# A minibinder along the edge of a porin strand

A glycine with no side chain to cover it lies on an exposed β-strand, flanked by hydrophobic residues, at the heart of this site on a Burkholderia porin. All structures here are models, and computation alone decides whether an edit helps binding, harms it or leaves it unchanged.

Target: GVSTQGYQNYPGFTNAIYGDYLNAARAQKVFGVGASYQVLPIVKLLVVFTNTNFQQGSAGHDATFQNYEISTIVTPTPALTLSAGYTYTTGRDHATGGVPKYKQFNLSAEYALSKRTTVYVMGAYQKAAGDAAVAQIAGFNPSSNQKQAVGRAGIRHVF

Starting binder: SRFFFFFFFPPPLYIYAFVYEGDSPEAIRRADQVRRDFVEALRRDPDDPDFDAILAYFRARARPPPR

Structure prediction before any mutation:
């Protein structure tokens, strides 16, 4: 069969605001901390904080972003995994002095067809705020406005 | 150069941290993948058969300084 890498993340848990900053960066530094807690046998809570610095080539100025993420993972059966998450992003564009902000909700459902094959669906909704003019979810083109909703379905297979 | 750290506590609580720096086009693109992989590690059950593979992957990326 054809394989899809089993360690690859689903787009629903990554934020998308880094597009132009990532593409223009000469260097990127990230630190993060996260915790998981098994609240109930089928319910796990996750929190993640990341701080990202982008160093831009020509000006030498940074753009800095903090992400605050909370999510839950629910496994109603051994084969079914449901996820919901929320990410708040606030940044600073040192070139303009702007403070872009983004709020993103993610949902996903994952079903194991076998030990090696999983099908999934996921969706995300992002609203830009503060000095952010447009929404952009990771892996997608910028929206025409401050709101963006996306969806994806796929199959993951591990050999 | 990059550094990647994992901290584990007894169940039901696990705490993880990482630091990563990319300063080439390839390393910069990979930094976002490292963050995504970190989130995937948080999703995994430590008793999951694939968890040891995830740990090995991250430990390989958290290289000690040269002797």
């Amino acid at each position: 069969g054809v394989s899809t890498q089993g360690y690859q993340n689903y787009p629903g848990f990554t934020n998308a605001i880094y597009g132009d900053y990532l593409n223009a960066a000469r260097a990127q530094k990230v630190f993060g901390v996260g915790a998981s807690y098994q609240v109930l046998p089928i319910v796990k809570l996750l929190v993640v904080f990341t701080n990202t610095n982008f160093q831009q080539g020509s000006a030498g100025h940074d753009a800095t972003f903090q992400n605050y993420e909370i999510s839950t993972i629910v496994t109603p059966t051994p084969a079914l995994t449901l996820s919901a998450g929320y990410t708040y992003t606030t940044g600073r564009d040192h070139a303009t002095g702007g403070v872009p902000k983004y709020k993103q909700f993610n949902l996903s459902a994952e079903y194991a067809l076998s030990k090696r094959t999983t099908v999934y669906v996921m969706g995300a909704y992002q609203k830009a705020a503060g000095d952010a003019a447009v929404a952009q979810i990771a892996g997608f083109n910028p929206s025409s406005n401050q709101k963006q909703a996306v969806g994806r379905a796929g199959i993951r297979h591990v050999f | 150069s990059r550094f990647f750290f994992f901290f584990f506590f007894p169940p039901p609580l696990y705490i993880y941290a990482f630091v990563y720096e990319g300063d080439s086009p390839e390393a910069i693109r990979r930094a976002d993948q490292v963050r995504r992989d970190f989130v995937e590690a948080l999703r995994r059950d430590p008793d999951d058969p694939d968890f040891d593979a995830i740990l090995a992957y991250f430990r390989a990326r958290a290289r000690p300084p040269p002797r």

That glycine is the target's Gly32. The binder's second strand pairs with the target backbone from Gln28 to Gln38, while its first helix lies across the neighbouring sheet. Each round edits the best binder so far, called the reference.

## The helix against the sheet

Round 1 makes V39E, at a helix valine that grazes target Leu46. The edit is predicted to be deleterious and is dropped. No reliable pose emerges, so one can only infer that a charge suits this hydrophobic neighbourhood poorly.

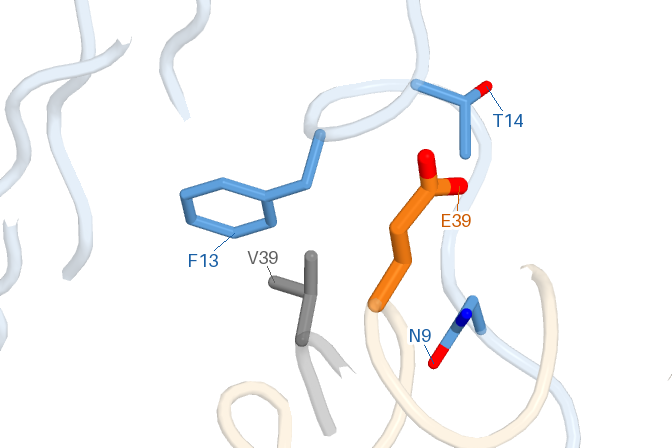
V39E laid onto the earlier design's pose near target Asn9, Phe13 and Thr14, with the old side chain gray, the new one orange and target residues blue. The close-ups each come from a single predicted structure, whose polar contacts are dashed; the text follows the consensus of the predictions, so the two can differ.

Round 2 combines A31G and L42V in the helix. The alanine brushes target Gln28, and the leucine rests on target Gly34, Ala35 and Leu46. The pair outperforms the reference in silico and replaces it. Val42 meets target Val48, and binder Phe18 gains target Phe31, although binder Arg43 loses a salt bridge. Smaller side chains may let the helix settle closer, but neither edit can claim the credit alone.

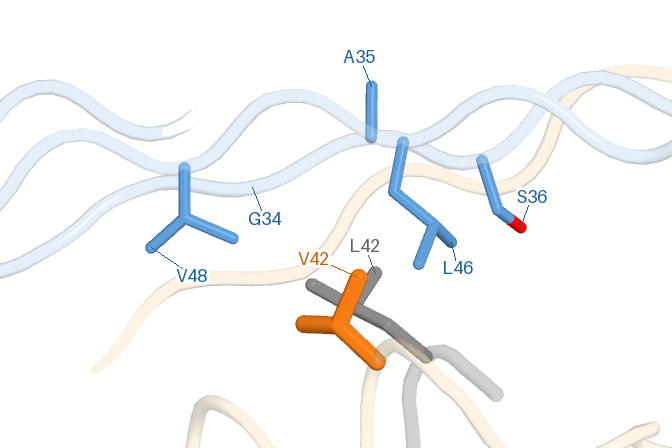
L42V beside target Gly34, Ala35, Ser36, Leu46 and Val48.

## The paired strand

Round 3 tries G22Y and A27S. The strand glycine makes a backbone hydrogen bond with target Gln28, which the helix alanine lightly contacts. The result is predicted to be strongly deleterious and is discarded. Tyr22 keeps the bond and lies against target Gln28 and Val30, while Ser27 has no lasting contact. Added contact is evidently no guarantee; perhaps the strand's end needs glycine's flexibility.

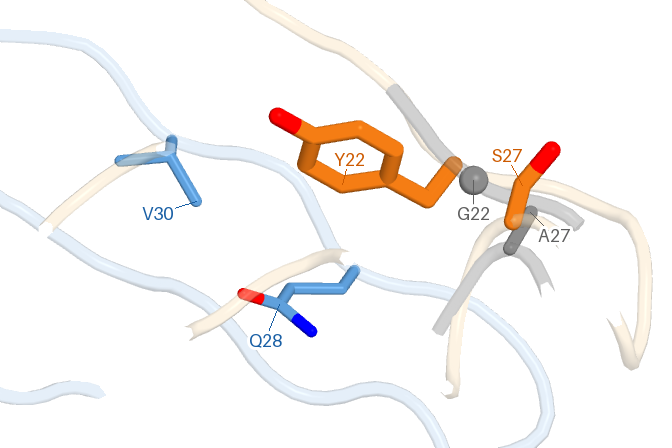
G22Y and A27S near target Gln28 and Val30.

Round 4 pairs Y14L with F38Y. Binder Tyr14 bonds through its backbone to target Ser36, and binder Phe38 covers target Gly32, Val33, Gly34 and Val48. This variant badly underperforms in silico and is dropped. Its pose is uncertain. Burying a hydroxyl on that nonpolar patch could be costly, though the strand edit may also be responsible.

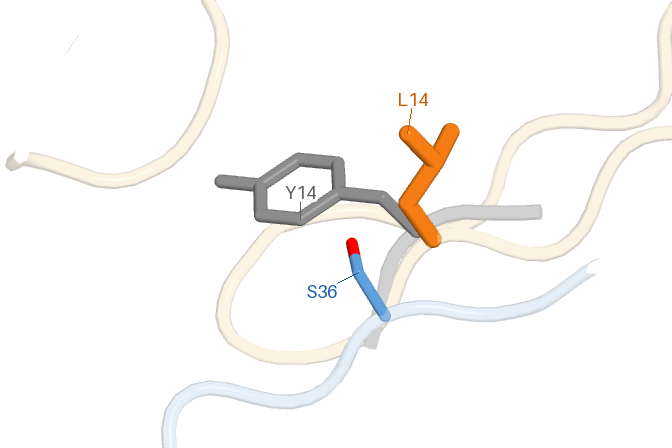
Y14L next to target Ser36.

Round 5 brings F18T and E21M. The phenylalanine spans target Val30, Phe31, Gly32 and Thr50, and the glutamate lies along target Lys29. The combination is predicted to be highly deleterious, so the reference stands. Thr18 keeps the backbone bond but touches only target Gly32, and Met21 stays against target Lys29 without a complementary charge. Either loss could matter.

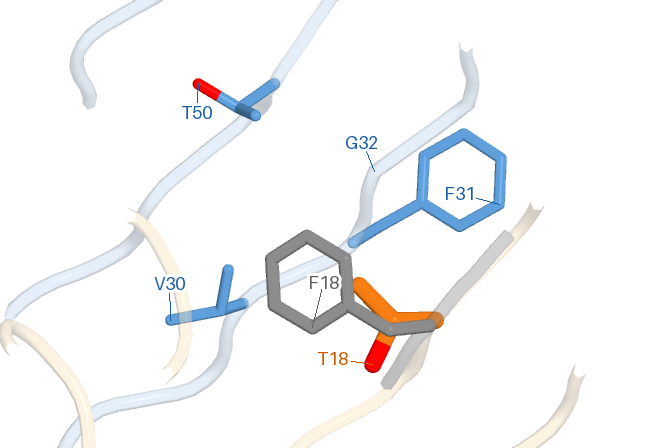
F18T with target Val30, Phe31, Gly32 and Thr50.

## The margins of the interface

Round 6 tests D32E, lengthening a helix aspartate that leans on target Tyr18. The edit is predicted to be neutral and is not kept. Glutamate offers the same charge and makes the same contact.

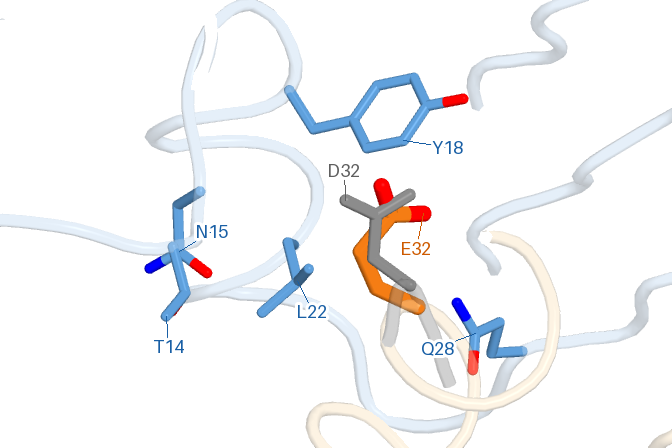
D32E among target Thr14, Asn15, Tyr18, Leu22 and Gln28.

In round 7, I15Q replaces a strand isoleucine that skims target Gly34 and Ala35. The variant matches the reference in silico and is set aside. Glutamine is just as loosely engaged, suggesting that this side chain contributes little.

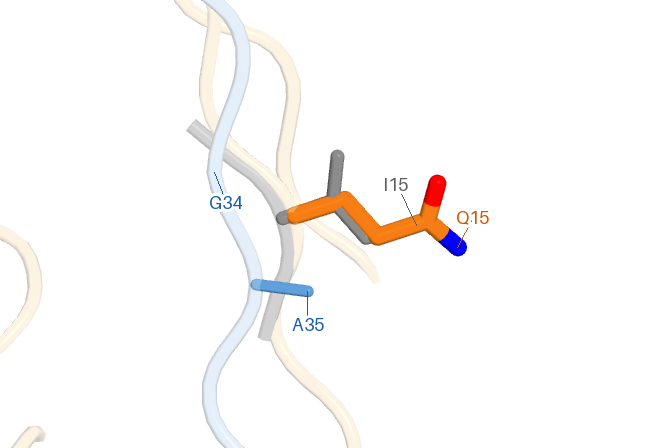
I15Q near target Gly34 and Ala35.

Round 8 makes G22D and G31Q. The first glycine bonds to the backbone of target Gln28, and the second only just reaches that residue. The pair underperforms by a wide margin in silico and is dropped. Asp22 retains the bond and Gln31 meets target Tyr18, Leu22, Gln28 and Phe54, but binder Arg43 leaves target Leu46. The added bulk may displace the helix, or position 22 may need glycine.

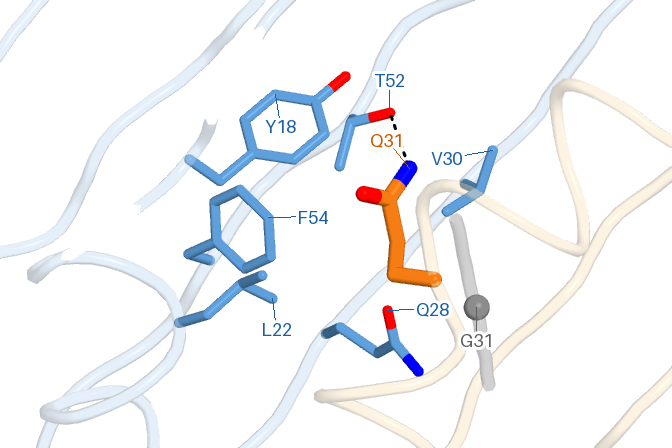
G31Q among target Tyr18, Leu22, Gln28, Val30, Thr52 and Phe54.

Round 9 introduces P10L in the binder's first strand, where the proline has no stable target contact. The edit is predicted to be beneficial and enters the reference. Leucine also stays clear of the target, so contacts do not explain the gain. Restoring a backbone NH might help the binder's own sheet.

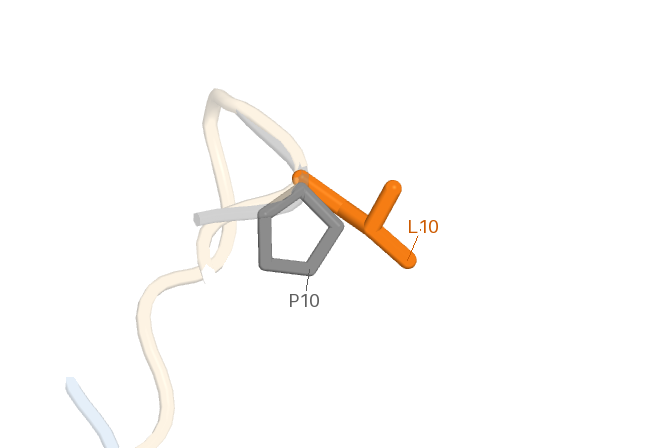
P10L, with no target residue close enough to draw.

Round 10 joins D32E, at the aspartate against target Tyr18, with Y57Q, at a second-helix tyrosine away from the interface. Together they outperform the reference in silico, and both are carried forward. Glu32 keeps its contact, Gln57 makes none, and binder Arg35 gains target Val30. The earlier neutral result for D32E points toward Y57Q or the combination, but Y57Q is not tested alone.

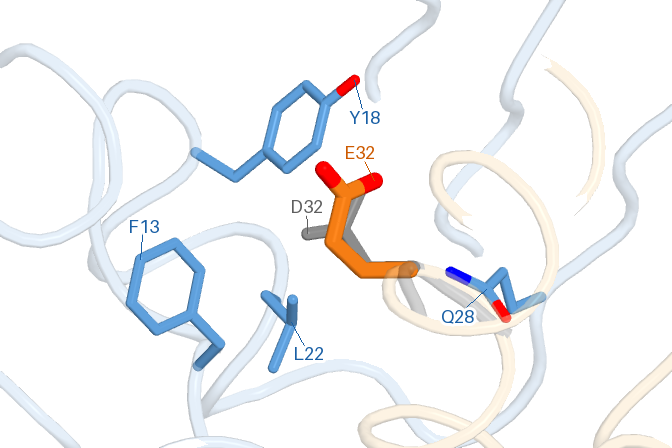
D32E with target Phe13, Tyr18, Leu22 and Gln28.

## The central rings and their surroundings

Round 11 adds a hydroxyl with F18Y, on the ring covering target Val30, Phe31 and Gly32. The prediction is neutral, and phenylalanine stays. Tyrosine preserves the backbone bond and the contacts with target Val30 and Gly32, though target Phe31 and some helix contacts slip away. An aromatic ring may be the main requirement.

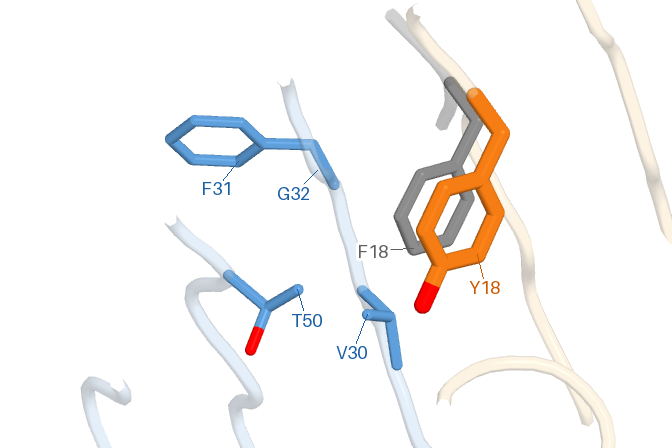
F18Y over target Val30, Phe31, Gly32 and Thr50.

Round 12 makes P12I. This loop proline nestles against target Tyr37 and Gln38 and forms a backbone bond with the latter. The edit is predicted to be strongly deleterious and is rejected. Isoleucine keeps the bond but no longer packs against target Gln38; binder Leu13 also loses target Tyr37, and binder Val42 loses target Leu46. Proline's rigidity probably shapes the entry into the paired strand.

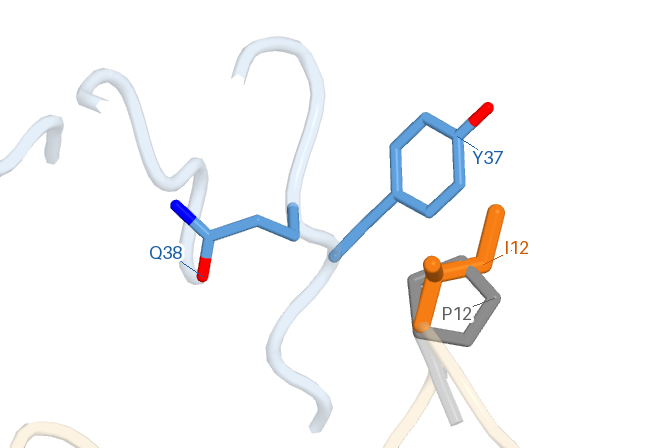
P12I beside target Tyr37 and Gln38.

Round 13 tries D45L, at a loop aspartate in glancing contact with target Lys44. It is predicted to be neutral and is left behind. Leucine only grazes target Ser36 and Lys44, while binder Arg43 gains a hydrogen bond to target Ser83. The charge at position 45 seems dispensable.

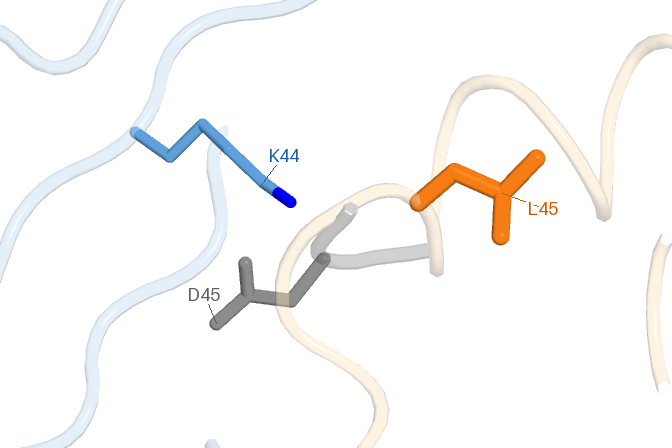
D45L near target Lys44.

Round 14 applies F38H to the ring over target Gly32, Val33, Gly34 and Val48. The variant underperforms in silico, leaving the reference unchanged. Of those partners, histidine retains only Val33. A smaller, more polar ring probably covers the glycine patch poorly.

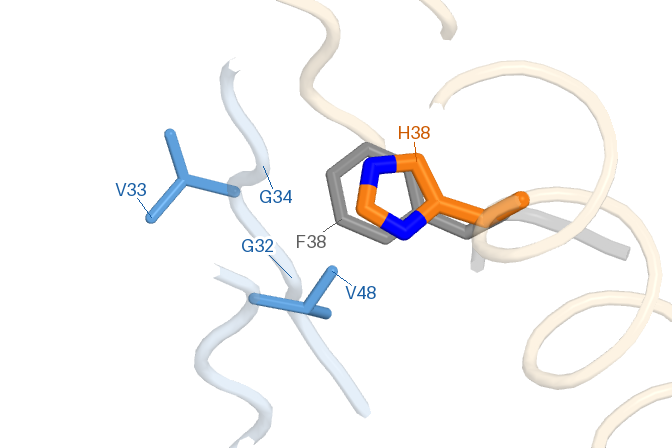
F38H over target Gly32, Val33, Gly34 and Val48.

Round 15 makes A41L, at a helix alanine with no persistent target contact. It is predicted to be beneficial and becomes part of the reference. Leucine does not reach the target either, although binder Glu32 gains target Phe13 and binder Gln33 loses target Tyr10. Better packing within the binder is a possible explanation.

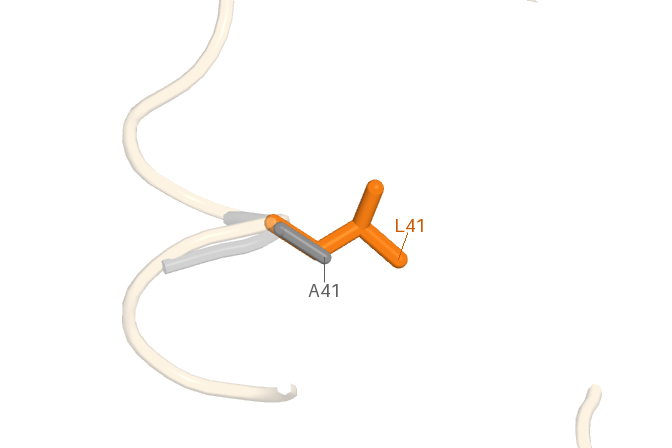
A41L, with no target residue within drawing range.

## The ends of the paired strand and the helix beside them

Round 16 combines G22Y and G31E, at the glycines that respectively bond to and brush target Gln28. The variant falls far below the reference in silico and is discarded. Tyr22 keeps the backbone bond, and Glu31 contacts target Tyr18 and Gln28 and hydrogen-bonds to target Thr52. However, binder Glu32, Arg35 and Arg44 lose contacts, suggesting a shifted helix.

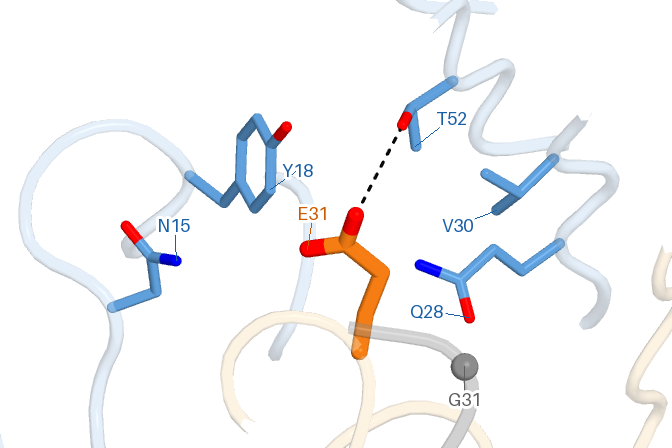
G31E among target Asn15, Tyr18, Gln28, Val30 and Thr52.

Round 17 pairs P12H, at the proline against target Tyr37 and Gln38, with Q33F, at a helix glutamine touching target Phe13. The pair is predicted to be severely deleterious and is dropped. No trustworthy pose is available. Losing proline is a plausible cause, given round 12, but Q33F may contribute.

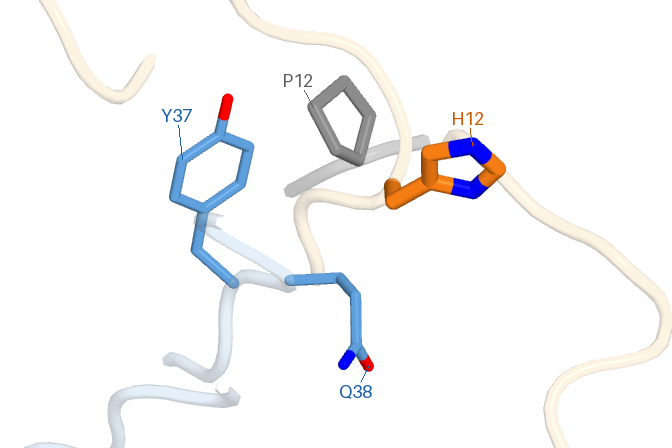
P12H beside target Tyr37 and Gln38.

Round 18 makes P12A and V42L, changing that same proline and the valine resting on target Leu46 and Val48. This variant underperforms in silico and is not kept. Ala12 holds the backbone bond but loses the packing against target Gln38, as isoleucine did. Leu42 trades both partners for target Gly34. Either edit could account for the decline.

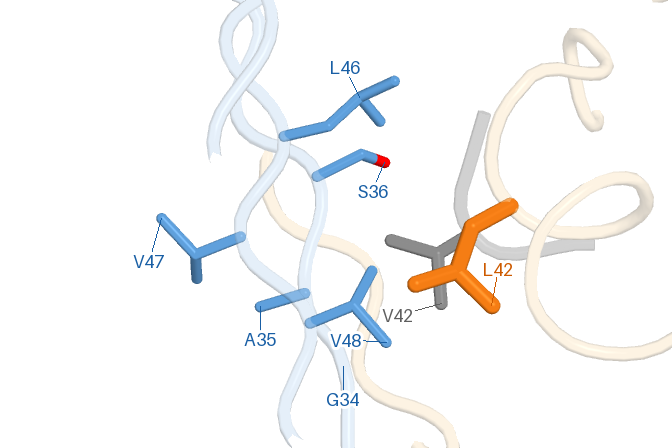
V42L near target Gly34, Ala35, Ser36, Leu46, Val47 and Val48.

## What this target wants

The best design carries P10L, A31G, D32E, A41L, L42V and Y57Q. It far outperforms the start in silico, with a confidently modelled interface.

Final binder: SRFFFFFFFLPPLYIYAFVYEGDSPEAIRRGEQVRRDFVELVRRDPDDPDFDAILAQFRARARPPPR

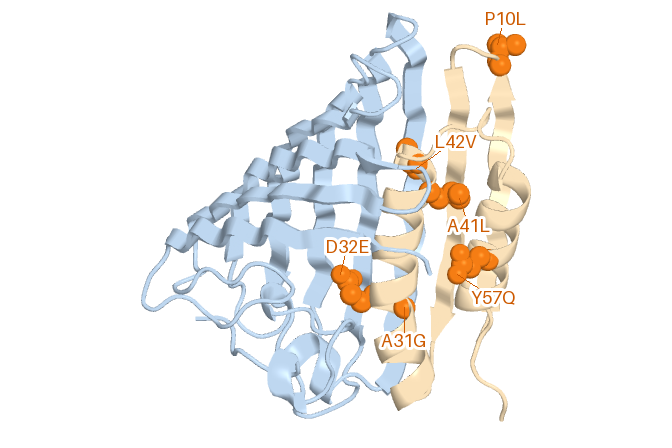
The final complex, with the target pale blue, the binder pale orange and side chains that differ from the start as orange spheres.

The predictions favor a strand whose backbone, at binder positions 12, 14, 16, 18, 20 and 22, pairs with target Gln38 through Gln28. They favor proline at 12, an aromatic ring at 18, and phenylalanine at 38 over target Gly32 and Gly34. Valines at 39 and 42 suit the sheet around target Leu46, though the evidence for 42 comes from paired edits. Binder positions 15 and 45 are tolerant, and 32 accepts either acidic residue. Away from the target, leucines at 10 and 41 are favored.

The predictions argue against a polar ring at 38, a negative charge at 39, and replacing Pro12. Larger side chains at 22 and 31 also look risky even when they add contacts, although these are only tested alongside other edits.